Researcher: The target is a bacterial phage-related protein, possibly just one domain of it: MTDSKPVEFRGNSLDDLRAFPLSARREAGHQLDQVQSGQEPDDWKPMNTVGQGVKEIRIRDAAGAFRVIYVAKFADAVYVRHCFKKKTEKRPAKLIWTWLPSVTVTC

The starting binder is a nanobody: QVQLQESGGGLVQAGGSLRLSCAASGSISSFNYLGWYRQAPGKQRELVAVILGGNLYYADSVKGRFTISRDNAKNTVYLQMDSLRPEDTAVYYCNAIKSLYDGPDYWGQGTQVTVSS

The predicted pose of the binder on its target:
């Protein structure tokens, strides 16, 4: 068998994920598959002030911006703690060096 | 396509028991997500109990009183409800999803549970 970790949903996170539009939910599943295999999501940030090893998966969708808060430092499972839609989404300024949310930045 | 039909609802006195059944028109053995939801008048639909893969999830309000189970041979999902309270009064809906992330969702029509004091 693979050595992928299972996912465990805590608090209201399962119900929160069910409320995502289907396209965002599919993307969350894809990103969580990567985490279960020991990889990092394509677009994430650390959330260490929430807890050691806590990370935020960042999902951009036609219906808005979505977030999945998880921790994967434990050997037994990837723990999903929260899922939510951000209430406000901001775009970069219109200057010549603006970014689009779909562009990955390595530096 | 899978069709779901709930049964077993009715009127029961507080402290009593009911067993809800959800019969599926096709095989449920490969379904990753099987659950029960309820909706009381004037409230949003809420999760009651779910089987997700090998894990069981219960709303805090029903832990220790309700038990979800499945019988793959009969293509049926059950909700055993014990120690019923008036607050459990609601329409109960069966829900099935083949894959949590990928849908589609299948829903039953609902069965009324009324708990009198």

Where do they meet?

Modeller: The site spans the target's strand residues V7, E8 and F9 and helical residues from L14 to D33, with each chain, nanobody included, numbered sequentially. The binder's CDR2 lies against target F9 and L14, its CDR3 reaches along the helices, and several of its side chains converge on target R18. The structures are computed rather than measured, and every verdict on binding is a prediction drawn from the modelled interface.

Researcher: What does I to A at position 97, in CDR3, do?

Modeller: It ranks far better than the start and becomes the running best. The isoleucine rests against target R18, whereas alanine only grazes it. Binder Y33 and Y37 lose their hydrogen bonds to R18, but the backbone of binder L100 gains one. L100 also picks up target L17, and the backbone of binder L47 bonds to target D15. The smaller side chain probably lets the surrounding residues settle more comfortably.

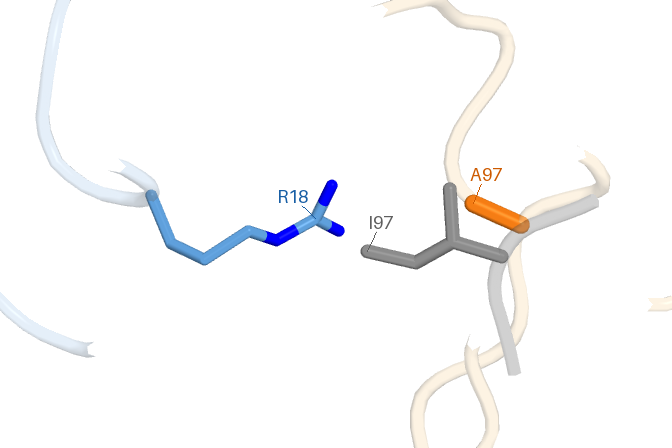
I to A at binder position 97 beside target R18, with the old side chain gray, the new one orange and target residues blue. Throughout, dashed lines are the polar contacts of just the one model drawn; the discussion ignores those that don't recur across predictions.

Researcher: With A97 in place, what about Y to E at position 33?

Modeller: That variant ranks far worse. The tyrosine, in CDR1, lies against target R18, and with glutamate the prediction finds no reliable way to dock the binder. An acid might seem a natural partner for arginine, but the broad aromatic surface appears to matter more here.

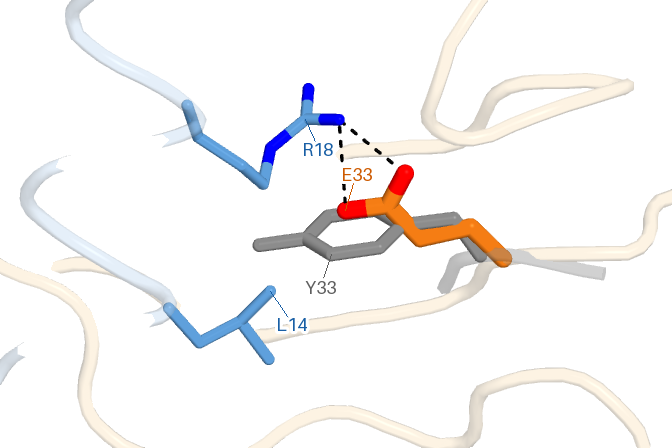
Y to E at binder position 33, with target L14 and R18.

Researcher: And D to K at position 105?

Modeller: Far worse than the running best. This CDR3 aspartate forms salt bridges with target R18 and R25, while the lysine variant has no dependable pose. Putting a positive charge beside these arginines likely turns attraction into repulsion.

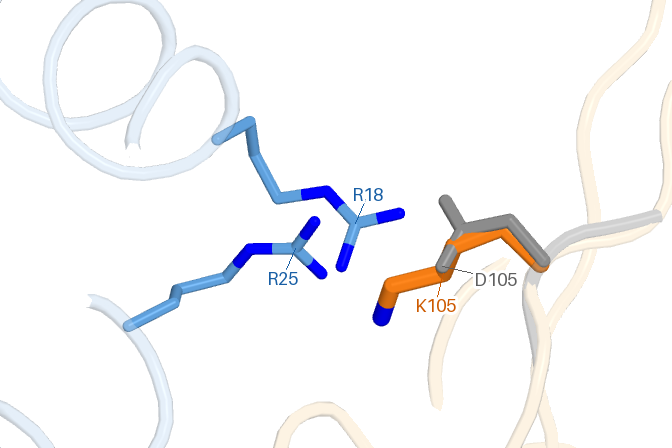
D to K at binder position 105, with the variant laid onto the earlier design's pose near target R18 and R25.

Researcher: How does D to W at position 105 compare?

Modeller: It too ranks far worse, and its placement is uncertain. Tryptophan can stack against arginine, but it cannot replace the aspartate's charge pairing with target R18 and R25, and its bulk may be hard to accommodate.

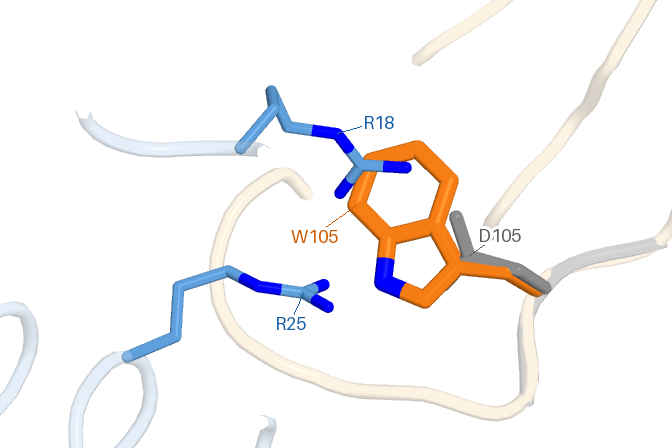
D to W at binder position 105, overlaid on the earlier design's pose with target R18 and R25.

Researcher: What happens with A to D at position 97?

Modeller: The design ranks far worse. Where alanine hardly meets target R18, aspartate makes a salt bridge to it. However, binder D105 loses its salt bridge to target R25, and the backbone of binder L47 loses its bond to target D15. An extra acid near R18 may disturb the existing arrangement, so an attractive new contact can still be a net loss.

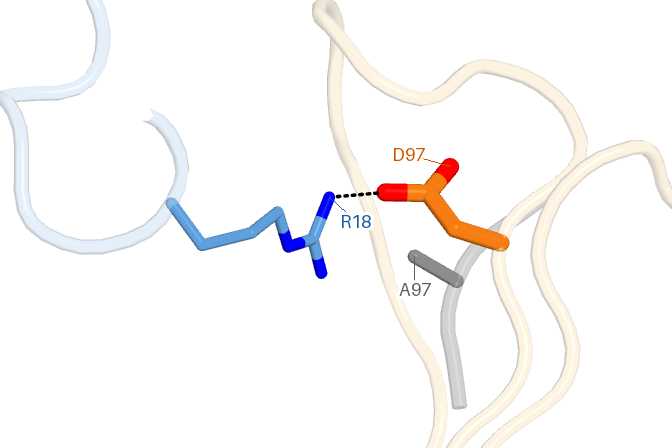
A to D at binder position 97, beside target R18.

Researcher: What about Y to W at position 33?

Modeller: It ranks about level with the running best, so Y33 stays. Tryptophan keeps the contact with target R18 and adds one with L14, and the backbone of binder S99 bonds to R18. In exchange, binder V50 comes away from target L14 and binder L52 from target F9. The gains and losses seem to cancel. Taken with the glutamate result, this suggests a preference for an aromatic ring.

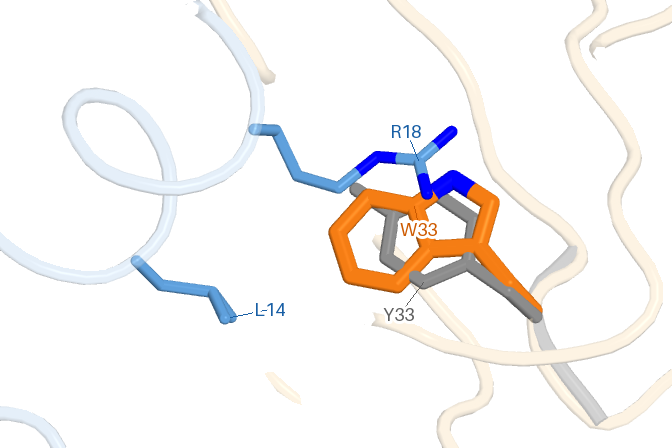
Y to W at binder position 33 near target L14 and R18, with the old binder laid onto the new pose.

Researcher: How does Y to Q at position 101 fare?

Modeller: It ranks far worse. This CDR3 tyrosine nestles against target L17, G29 and L32, and with glutamine no convincing complex emerges. Those leucines and the glycine offer a largely nonpolar surface, which a flexible polar side chain probably covers poorly.

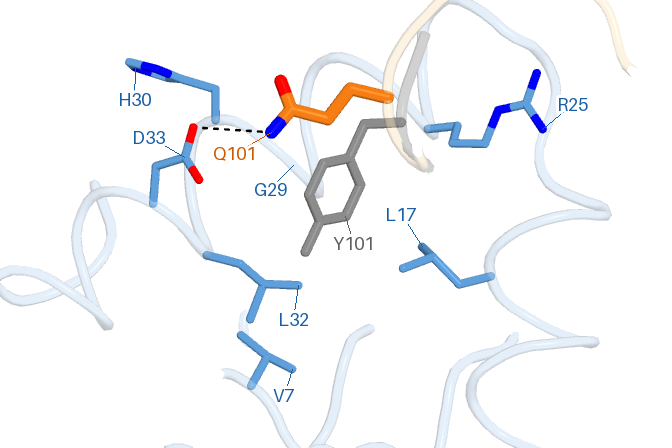
Y to Q at binder position 101, among target V7, L17, R25, G29, H30, L32 and D33.

Researcher: And D to S at position 105?

Modeller: Worse, though the drop is smaller than with lysine or tryptophan. The salt bridges to target R18 and R25 disappear, leaving serine just brushing R18. The backbone of binder L100 gains a hydrogen bond to R25, but binder L47 loses its contact with target L14 and its backbone bond to D15. All the replacements point to the value of negative charge here, with a small neutral residue apparently the least disruptive.

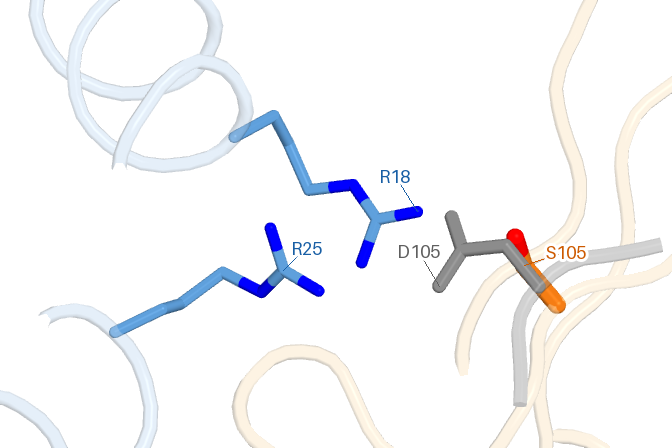
D to S at binder position 105, with target R18 and R25.

Researcher: What comes of A to K at position 97?

Modeller: A far worse ranking, with no trustworthy pose. Alanine sits at the edge of target R18, where lysine would add both length and a like charge. Since isoleucine and aspartate also trail alanine, the simplest inference is that this position needs to stay small.

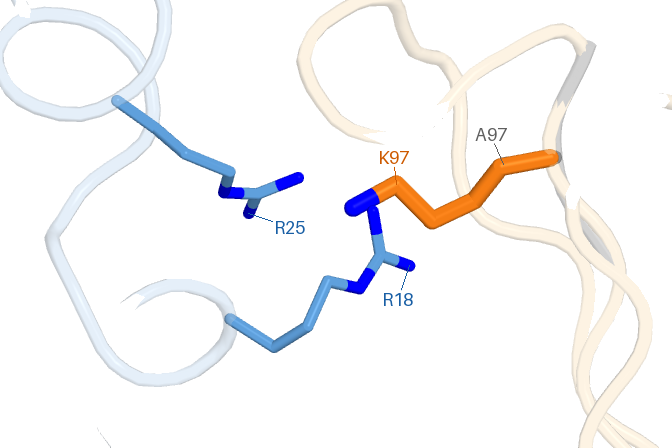
A to K at binder position 97, with the variant superimposed on the earlier design's pose beside target R18 and R25.

Researcher: What does D to Y at position 102 do?

Modeller: This variant ranks better and takes over as the running best. The CDR3 aspartate lies against target R26 and forms a salt bridge with it. Tyrosine gives up that bridge but rests on R26 and G29, and its backbone hydrogen bonds to R26. It also bonds to the target backbone at G29 and H30, and to target D33. Binder L100 loses touch with target L17. The ring can lie along the helix where glycine leaves room, and that wider engagement plausibly outweighs the lost charge pair.

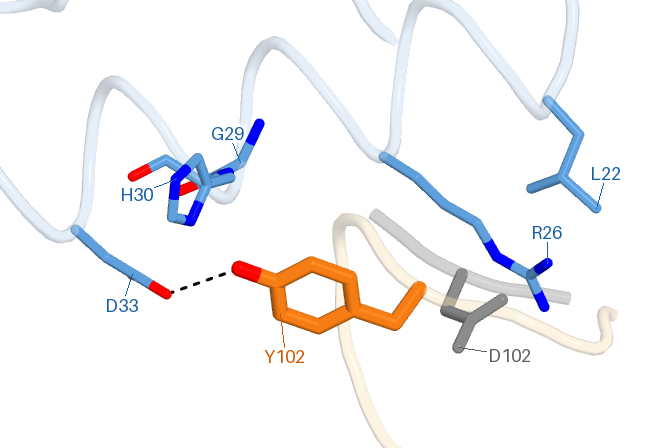
D to Y at binder position 102, with target L22, R26, G29, H30 and D33.

Researcher: Carrying A97 and Y102 forward, what about G to W at position 103?

Modeller: It ranks far worse. Glycine only skims target L22, and tryptophan, for all its size, merely skims L22 and R25. Meanwhile, binder Y102 loses its hydrogen bonds to the target backbone at G29 and H30. Glycine may allow a loop shape that positions its neighbour well.

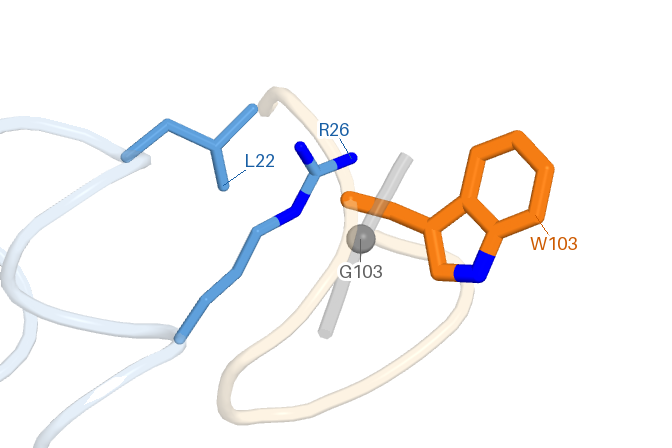
G to W at binder position 103, near target L22 and R26.

Researcher: How about Y to L at position 101?

Modeller: Leucine ranks far worse. In the running best, tyrosine contacts target L17, G29 and L32 while its backbone bonds to target R25. The leucine variant cannot be placed with confidence. Being nonpolar is apparently not enough, and the reach or flat shape of the ring may be needed.

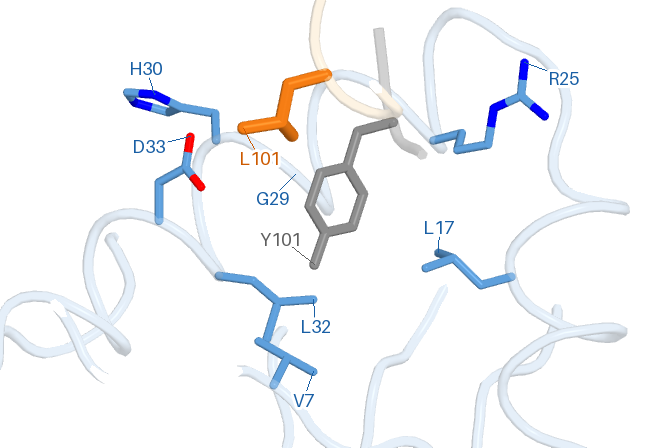
Y to L at binder position 101, overlaid on the earlier design's pose with target V7, L17, R25, G29, H30, L32 and D33.

Researcher: And Y to D at position 57, in CDR2?

Modeller: The ranking is far worse. Tyrosine covers target F9 and L14 and hydrogen bonds to the F9 backbone, whereas aspartate yields no reliable binding arrangement. A short, charged side chain is probably a poor match for this hydrophobic patch, especially with the acidic target E8 nearby.

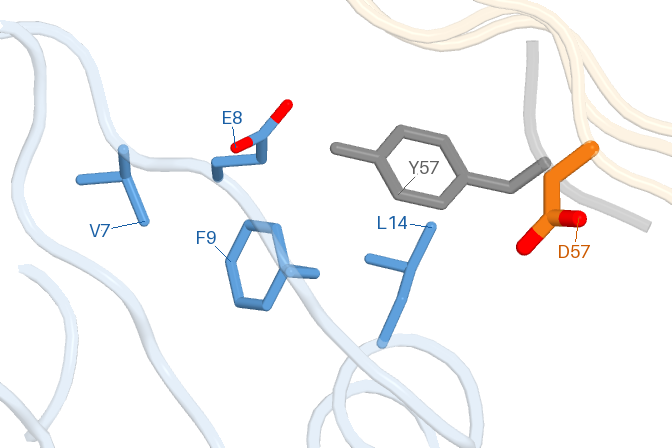
Y to D at binder position 57, with target V7, E8, F9 and L14.

Researcher: What is the effect of N to G at position 55?

Modeller: The rank is essentially unchanged, and the running best keeps N55. This CDR2 asparagine hydrogen bonds to target E8. Glycine makes no lasting contact with the target, but binder Y57 picks up a bond to E8. That handover may explain why the asparagine seems dispensable.

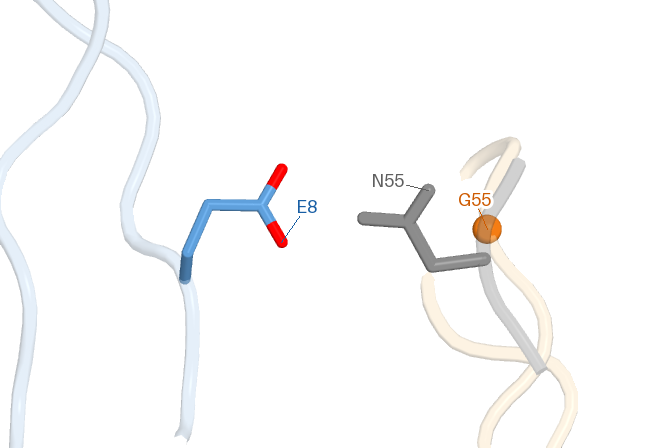
N to G at binder position 55, beside target E8.

Researcher: What about V to L at position 50?

Modeller: It ranks far worse. The CDR2 valine sits against target L14, and the leucine variant has no credible pose to inspect. Both side chains are hydrophobic, so shape is the likelier cause: leucine is longer and branches farther out, which may crowd a close fit.

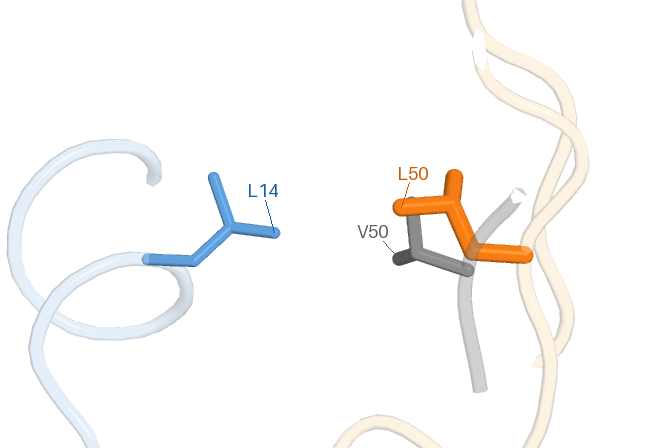
V to L at binder position 50, beside target L14.

Researcher: And Y to S at position 101?

Modeller: Serine ranks far worse, again without a dependable pose. It has a hydroxyl, as tyrosine does, but lacks the ring that spans target L17, G29 and L32. With glutamine and leucine also falling short, a large aromatic side chain looks important here.

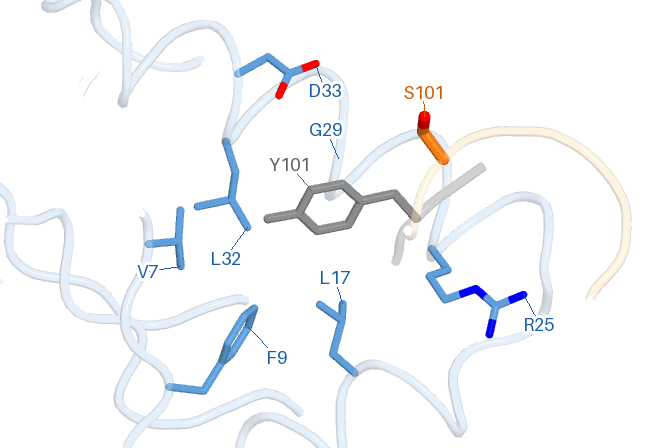
Y to S at binder position 101, laid onto the earlier design's pose with target V7, F9, L17, R25, G29, L32 and D33.

Researcher: Which design is best overall?

Modeller: The one combining I to A at position 97 with D to Y at position 102. It ranks far better than the start, although its predicted interface is only moderately confident. Its sequence is: QVQLQESGGGLVQAGGSLRLSCAASGSISSFNYLGWYRQAPGKQRELVAVILGGNLYYADSVKGRFTISRDNAKNTVYLQMDSLRPEDTAVYYCNAAKSLYYGPDYWGQGTQVTVSS

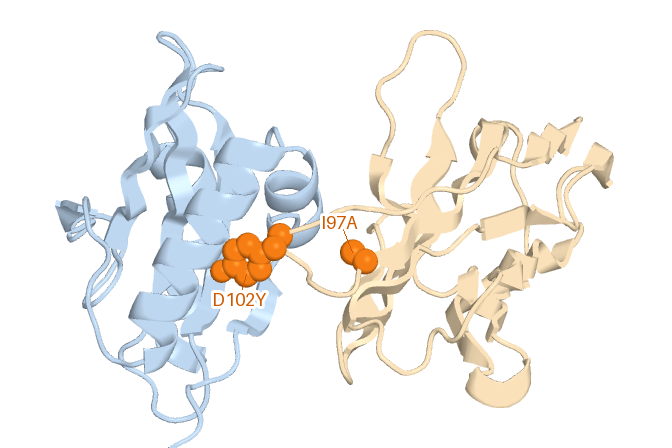
The whole final complex, with the target pale blue, the binder pale orange and the side chains that differ from the start shown as orange spheres.

Researcher: So what does this target want from a binder?

Modeller: The predictions favor aromatic coverage of its nonpolar surfaces: binder Y57 on target F9 and L14, Y101 on target L17, G29 and L32, and Y102 along the helix from target R26 to D33. Position 33 suits tyrosine or tryptophan beside target R18, and binder D105 supplies a negative charge for target R18 and R25. Binder L47, L52, N95 and L100 also contribute contacts, though no edit tests them.

Elsewhere the predictions favor compact side chains: alanine at 97, valine at 50 and glycine at 103. They argue against enlarging those positions, removing the rings, or giving up the acid at 105. They also caution against adding acids simply because an arginine is near, since acids at 33 and 97 both rank far worse, and at 102 tyrosine outranks an existing salt bridge.